# A minibinder against a DUF1643 domain-containing protein

The target is a DUF1643 domain-containing protein from Cyanobacteriota.

Target sequence: MTTEGLDSRNDESVDSPDKALLTIVTNSQDGSATFDMSYQYRYCLTHTWQTLDQPIRQVTFIMLNPSTADAATDDPTIRACSQFAKRWGYNHLTIVNLFAYRTSQPSNLIKAANPIGQGNDSYLLKATETADQVILAWGNWGNLSNRAQTVVDLLAPYHHKLYYLVRNRSGHPRHPLYIKRTTQPKPWR

Starting binder sequence: SSKELYNQMMDQLIAINPKFADKNTPKSKKLRRLVKEYADMIDSGKLTGKQMGAKGKEVLKVAA

Here is the predicted structure of the unmutated complex.
């Protein structure tokens, strides 16, 4: 007995609810983050600054992958994205990634059996659908497994929302950490 | 909160395997203890990602 006795239906056509993504949502005063139940993946991180009686104005950043930083909650990348978002007049920041696999070393994405994460495309789609603007910022590693192009194709219905700050020499959109905060977003393509 | 995290995890695990709704079986008691420990770890924010990943894998193994 094996292959399917414990409902391990790995067939692509299965629509069983027992294939549902198991997640943990952590909440703080200013935001939330969504992880898979093993804490190995982070699908989404949000910060919100001013929401009572104000309409939500959301910017989404799509980066490479979440860090496992053991430092305090004051992550420099999140701080950089927040500084851009506030400068542009947004009150809600969402961070999603090409790969949901948490690692501080992008080379570990090669070793991971599934660096994308089971539900990551759905989070990318939702974060783009709800955004007023999307900033692509995944860097040169975005070409791993053709992932950057696959995500751009996935987001085609929202192409008008896609922007970047700076292109690397490779043509890939640069990570925001060391970009001058006065930089204005440019339409993707 | 730890209680919210515990409830989030147990609700999903019961939805996948309804046998865990019975609180009185030895396997369900073990799972609930592990999920409570895991929820407390996550809520504390004091443990490394490696430590939390190891506990999360233990939870999922028992829930399988």
């Amino acid at each position: 007995m094996t292959t399917e006795g414990l409902d391990s239906r790995n067939d692509e056509s299965v629509d069983s609810p027992d294939k549902a993504l198991l997640t943990i949502v952590t909440n703080s005063q200013d935001g939330s983050a969504t992880f898979d139940m093993s804490y190995q993946y982070r699908y989404c991180l949000t910060h919100t600054w001013q929401t009572l009686d104000q309409p939500i104005r959301q910017v989404t950043f799509i980066m490479l992958n979440p860090s496992t930083a053991d430092a305090a909650t004051d992550d420099p990348t999140i701080r950089a994205c927040s500084q851009f978002a506030k400068r542009w007049g947004y009150n809600h920041l969402t961070i999603v990634n090409l790969f949901a696999y948490r690692t501080s070393q992008p080379s570990n994405l090669i070793k991971a059996a599934n660096p994308i994460g089971q539900g990551n495309d759905s989070y990318l789609l939702k974060a783009t659908e709800t955004a007023d603007q999307v900033i692509l910022a995944w860097g040169n590693w975005g070409n791993l497994s053709n992932r950057a192009q696959t995500v751009v194709d996935l987001l085609a219905p929202y192409h008008h929302k896609l922007y970047y700050l700076v292109r690397n020499r490779s043509g890939h959109p640069r990570h925001p950490l060391y970009i001058k905060r006065t930089t204005q977003p440019k339409p993707w393509r | 909160s730890s209680k919210e995290l515990y409830n989030q995890m147990m609700d999903q695990l019961i939805a996948i395997n309804p046998k865990f709704a019975d609180k009185n079986t030895p396997k369900s008691k073990k799972l609930r203890r592990l999920v409570k420990e895991y929820a407390d770890m996550i809520d504390s924010g004091k443990l490394t990602g490696k430590q939390m990943g190891a506990k999360g894998k233990e939870v999922l193994k028992v829930a399988a």

All structures here are models, and every effect on binding is predicted by scoring them rather than measured.

## Helices 1 and 3 of the binder

The first mutant has lysine in place of Glu58, and it is a poorer predicted binder than the starting design. Neither side chain at this helix 3 position holds a contact with the target. Binder Leu13 loses touch with target Met37, but the contacts do not show how the charge reversal would cause this. The starting design remains the reference, the best design so far, on which each new mutant is built.

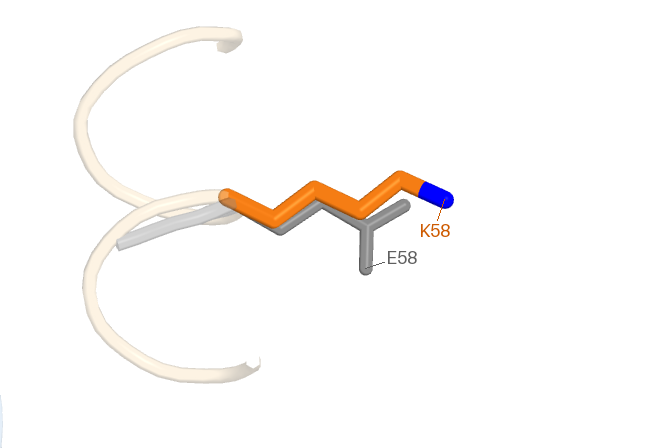
Lysine (orange) in place of Glu58 (gray), with the old binder laid onto the new pose; target residues, blue in other close-ups, are too distant to be drawn. Throughout, dashed lines are the polar contacts of just the one model drawn; only those that persist from model to model count as bonds in the text.

With lysine in place of Gln8, predicted binding is much weaker. Gln8, on helix 1, lies against target Val25 and hydrogen-bonds to its backbone. Lysine does neither, and binder Ile42 also parts from target Tyr39. An amide can both donate and accept hydrogen bonds, which probably suits this target strand better than a charged amine does.

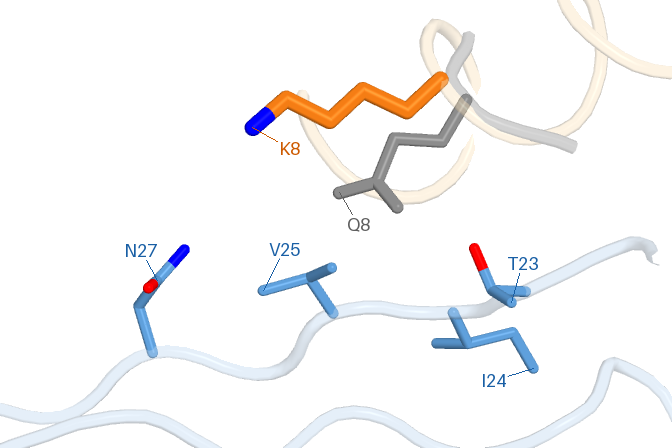
Lysine in place of Gln8, beside target Thr23, Ile24, Val25 and Asn27.

## The surface around target Ile24 and Met37

Tyrosine in place of Met9, together with valine in place of Ile42, is expected to reduce affinity greatly. Tyr9 keeps methionine's partners, target Ile24 and Met37. Ile42, on helix 2, meets target Ile24 and Tyr39, whereas the shorter valine only grazes Ile24. The binder shifts: its Gln8 leaves target Val25, its Leu13 moves from target Met37 to Leu22, and its Lys57 and Val59 reach target Ser38 and Met37, respectively. Either added bulk at 9 or lost bulk at 42 could be responsible.

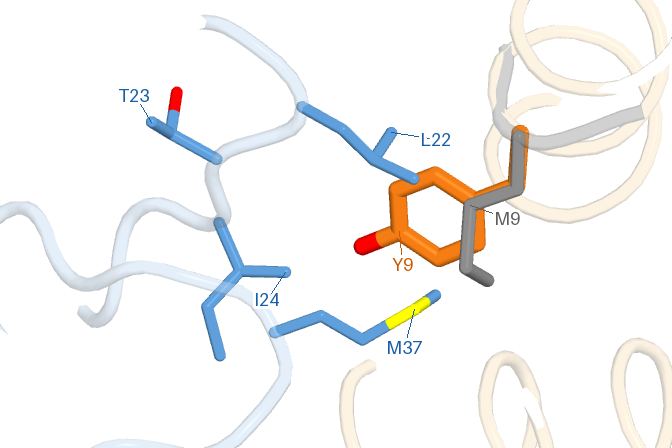
Tyrosine in place of Met9, near target Leu22, Ile24 and Met37, with the old binder laid onto the new pose.

The mutant with valine in place of Tyr38 is far inferior by the score. Binder Tyr38 rests against target Ile24 and hydrogen-bonds to the backbone of target Met37. With valine, the binder cannot be placed reliably on the target. The likely reason is that a short aliphatic group replaces neither the broad ring nor the hydroxyl at its tip.

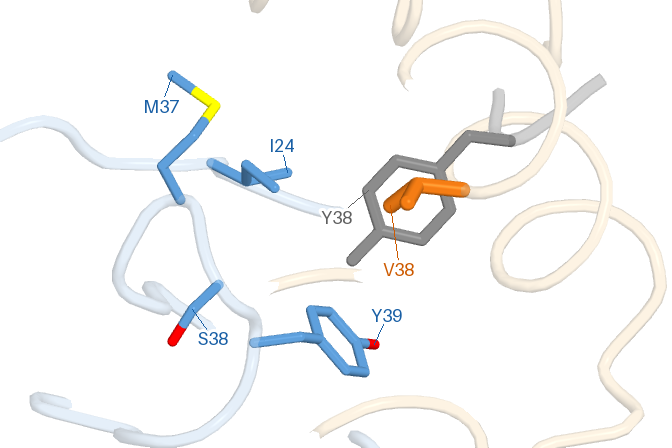
Valine in place of Tyr38, with target Ile24, Met37, Ser38 and Tyr39.

Alanine in place of Ile42 sharply reduces predicted binding. Its methyl group only brushes target Ile24 and Tyr39, both of which isoleucine contacts firmly. Target Met37 also exchanges binder Leu13 for Val59. This single substitution suggests that position 42 needs enough nonpolar bulk to fill the space between helix and target.

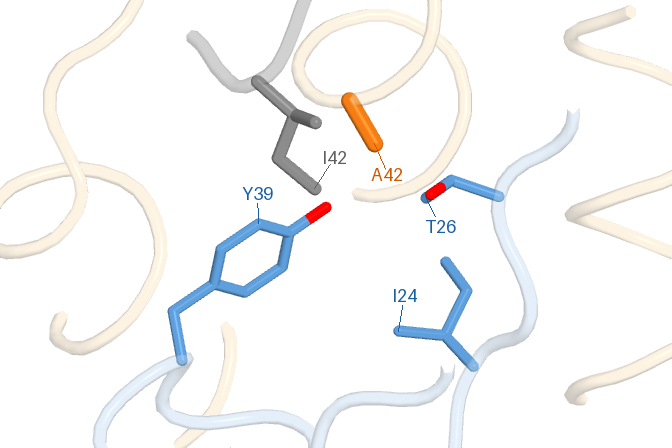
Alanine in place of Ile42, facing target Ile24, Thr26 and Tyr39.

## Helix 3 and the loops around target Gln40

With lysine in place of Gly53, predicted binding is improved. Glycine makes only glancing contact with target Ser38. Lysine extends along target Tyr39 and Gln40 and hydrogen-bonds to the latter, so the gain plausibly comes from both its hydrocarbon stem and its polar tip. This mutant becomes the reference.

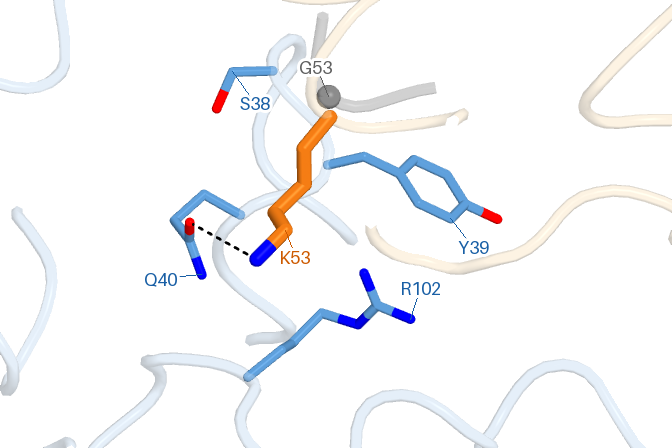
Lysine in place of Gly53, with target Ser38, Tyr39, Gln40 and Arg102.

Tyrosine in place of Gly49 is expected to enhance affinity. Where glycine has no lasting partner, tyrosine lies against target Tyr39, Thr68 and Arg102 and hydrogen-bonds to Gln40. Elsewhere, binder Tyr38 adds packing against target Met37, while binder Ile42 loses target Tyr39. A rigid ring with a polar end appears well suited to bridging these loops. Tyr49 joins Lys53 in the reference.

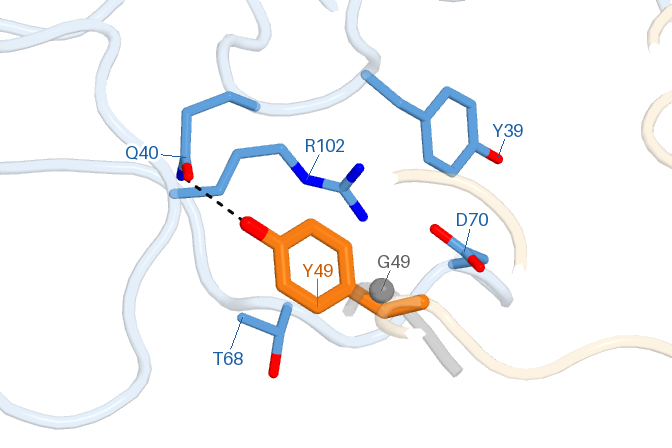
Tyrosine in place of Gly49, among target Tyr39, Gln40, Thr68, Asp70 and Arg102.

Tryptophan in place of Tyr49 gives a poorer predicted binder. The indole touches target Gln40 and Thr68 and hydrogen-bonds to Thr68, but gives up target Tyr39, Arg102 and the hydrogen bond to Gln40. Binder Ile42 regains target Tyr39 without making up the difference. The site seems to reward the shape and hydroxyl of tyrosine more than aromatic size.

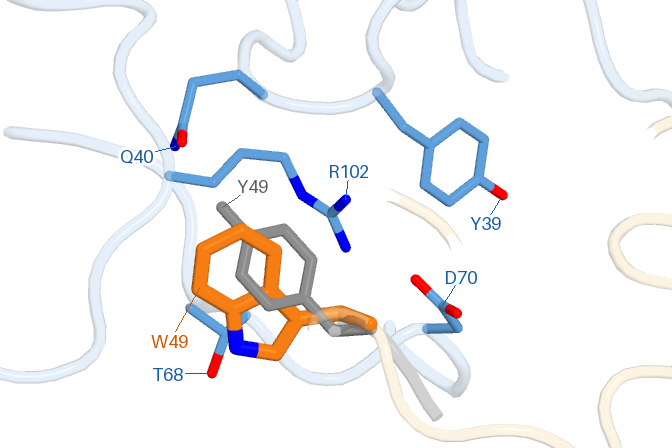
Tryptophan in place of Tyr49, among target Tyr39, Gln40, Thr68 and Arg102.

## From target Leu22 to Gln40

When tyrosine in place of Leu13 is combined with isoleucine in place of Leu60, predicted binding is weaker. Tyr13 retains target Met37 and adds Leu22, while Ile60 retains target Met37 and Ser38. Binder Gln12, however, loses its contact with Met37. Altered packing around that methionine may be the cost, but the effects of the two substitutions cannot be separated.

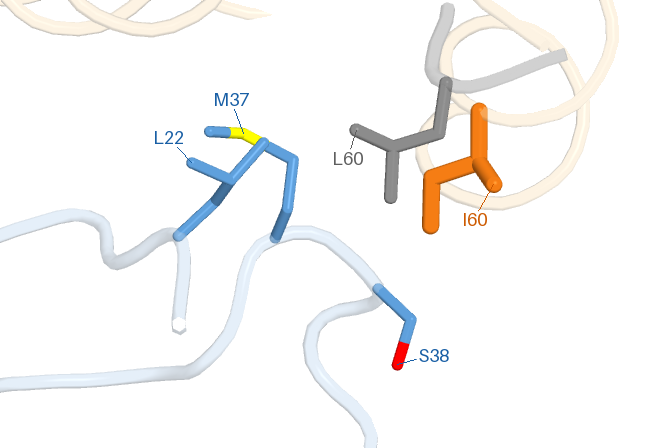
Isoleucine in place of Leu60, near target Leu22, Met37 and Ser38.

A mutant carrying lysine in place of Tyr38 and tryptophan in place of Tyr49 is a far poorer predicted binder. It has no dependable modelled orientation, so new contacts cannot be assigned. The first substitution removes the ring that covers target Ile24 and Met37, and the second the ring that spans target Tyr39, Thr68 and Arg102. Since Trp49 alone preserves a defined complex and Val38 does not, losing Tyr38 is probably the larger problem.

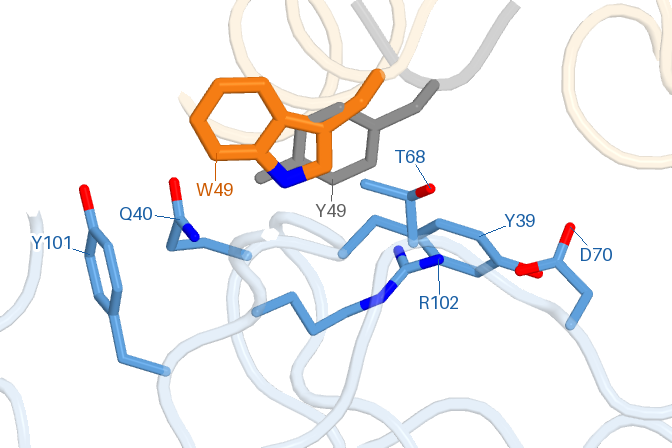
Tryptophan in place of Tyr49 in the double mutant, with target Tyr39, Gln40, Thr68, Tyr101 and Arg102.

Tyrosine in place of Ile16 leaves predicted binding essentially unchanged. Ile16, on helix 1, contacts target Ala20 and Leu22. Tyrosine keeps Leu22 and trades Ala20 for target Lys19, to which it also hydrogen-bonds, while binder Gln12 loses Leu22. Gains and losses apparently balance, and Ile16 stays.

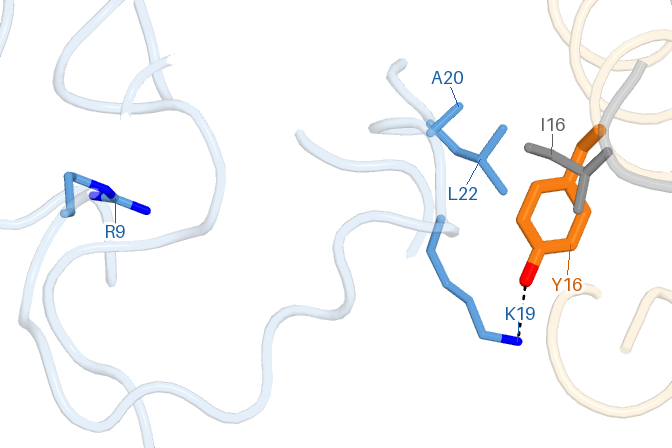
Tyrosine in place of Ile16, near target Arg9, Lys19, Ala20 and Leu22.

With arginine in place of Lys53, the design is about equal to the reference by the score. In the current reference, lysine touches and hydrogen-bonds to target Gln40 but no longer engages Tyr39. Arginine keeps both interactions with Gln40 and reaches Tyr39, a contact that seems to add little. Lysine is retained.

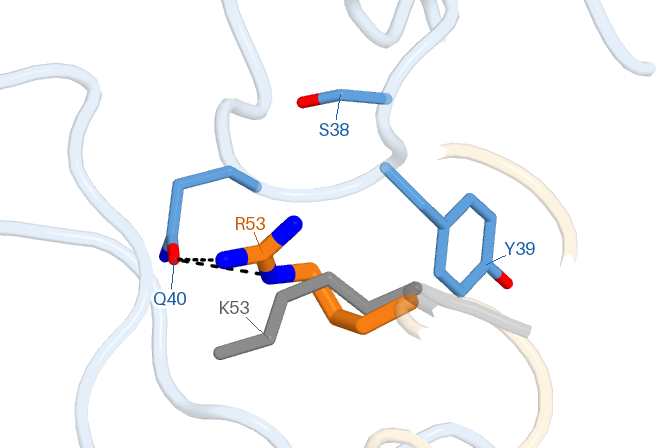
Arginine in place of Lys53, beside target Ser38, Tyr39 and Gln40.

## The region of target Tyr39 and Asp70

Lysine in place of Ala15, paired with leucine in place of Ile42, makes predicted binding stronger. Position 15 has no persistent target contact with either side chain. Ile42 by now contacts only target Ile24, whereas leucine, equal in size but branched farther from the backbone, also reaches target Tyr39. This is a plausible source of the gain, though an indirect effect of Lys15 cannot be excluded. Both substitutions enter the reference.

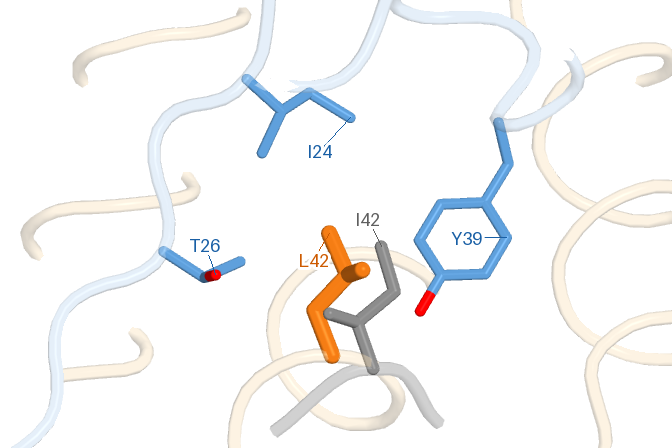
Leucine in place of Ile42, facing target Ile24, Thr26 and Tyr39.

Methionine in place of Leu47 and arginine in place of Lys53 together have little effect on expected affinity. Leu47, in a binder loop, only skims target Asp70, and methionine finds no regular partner. Arginine keeps the interactions with target Gln40, adding contact with Tyr39 and a hydrogen bond to the backbone of Ser38. These additions bring no evident net benefit, and neither substitution is kept.

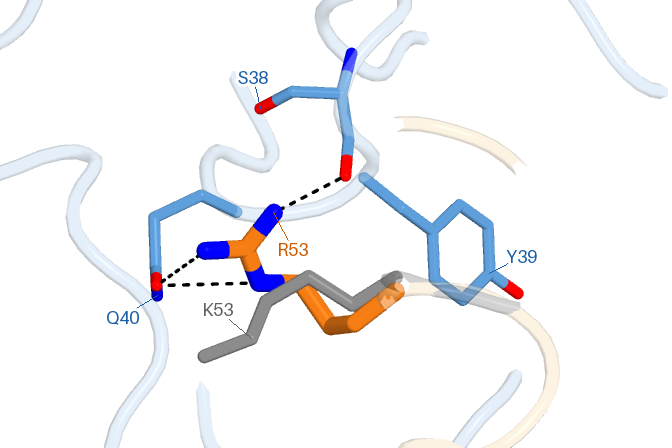
Arginine in place of Lys53 in the double mutant, beside target Ser38, Tyr39 and Gln40.

For lysine in place of Met52, predicted binding is about the same. Lysine lies against target Tyr39 as methionine does and forms a salt bridge with target Asp70, but the backbone of binder Tyr49 loses its hydrogen bond to that aspartate. One polar interaction may simply replace another. The reference keeps Met52.

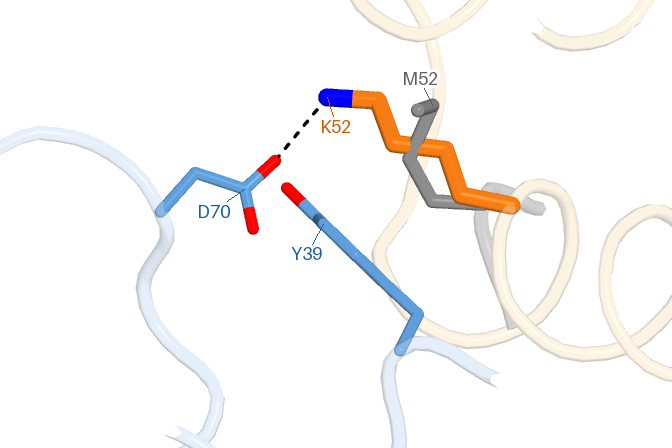
Lysine in place of Met52, with target Tyr39 and Asp70.

## The target strand at Thr23 and loop at Ser38

Threonine in place of Gln12, with lysine in place of Leu42, is far inferior by the score. In the reference, Gln12 touches target Leu22 and hydrogen-bonds to the backbone of Thr23, while Leu42 contacts target Ile24 and Tyr39. The mutant yields no trustworthy arrangement of the complex. Threonine may be too short to reach the strand, and lysine would bring charge to a nonpolar patch, but neither is tested alone.

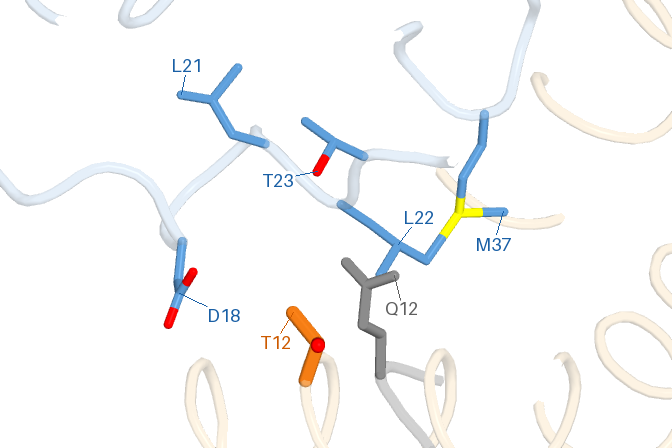
Threonine in place of Gln12, near target Leu21, Leu22, Thr23 and Met37.

Histidine in place of Lys53 gives a comparable predicted binder. It stays against target Gln40 but hydrogen-bonds to the backbone of target Ser38 instead, and binder Tyr49 adds packing against Gln40. Position 53 thus seems to accept several polar side chains that reach this loop. Lysine stays.

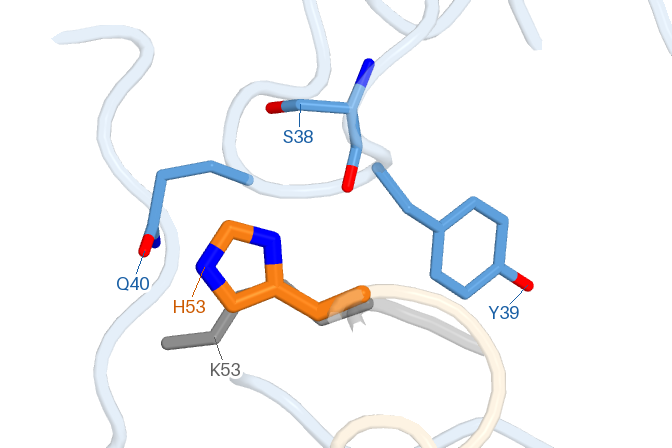
Histidine in place of Lys53, beside target Ser38, Tyr39 and Gln40.

## The interface as a whole

The best design has lysine in place of Ala15, leucine in place of Ile42, tyrosine in place of Gly49 and lysine in place of Gly53. It is far superior to the starting design by the score, and its interface is modelled with confidence.

Final binder sequence: SSKELYNQMMDQLIKINPKFADKNTPKSKKLRRLVKEYADMLDSGKLTYKQMKAKGKEVLKVAA

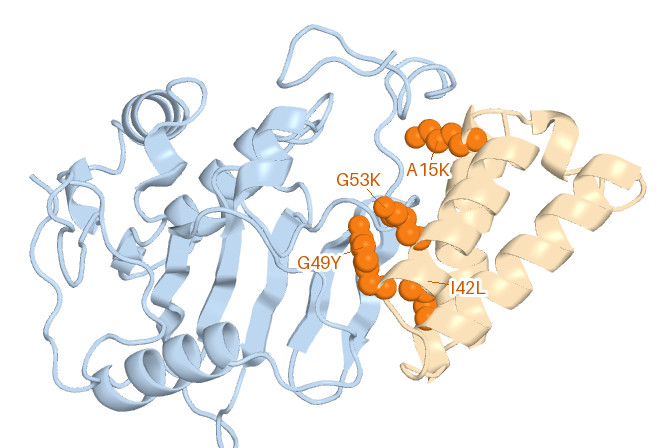
The final complex, with the target in pale blue, the binder in pale orange and the side chains that differ from the start as orange spheres.

The predictions favor a binder that combines hydrogen bonds to the target backbone with closely fitted nonpolar packing. On helix 1, Gln8 and Gln12 offer amides to the strand at target Val25 and Thr23, while Met9, Leu13 and Ile16 cover target Ala20, Leu22, Ile24 and Met37. On helix 2, the preference is for tyrosine at 38, bonded to the backbone of target Met37, and a full-sized aliphatic residue such as leucine at 42.

On helix 3, they favor side chains that reach the target loops: tyrosine at 49, and lysine, arginine or histidine at 53. Binder Met52 and Leu60 complete the packing against target Met37 to Tyr39, and Thr48 in the preceding binder loop meets target Asp70. Lysine at 52 and tyrosine at 16 are tolerated without gain.

The predictions argue against replacing Tyr38, shrinking residue 42, putting lysine at 8 or 58, and using glycine or tryptophan at 49 or glycine at 53. Tyrosine at 9 or 13, threonine at 12, lysine at 42 and isoleucine at 60 also warrant caution, although each is seen only in a double mutant.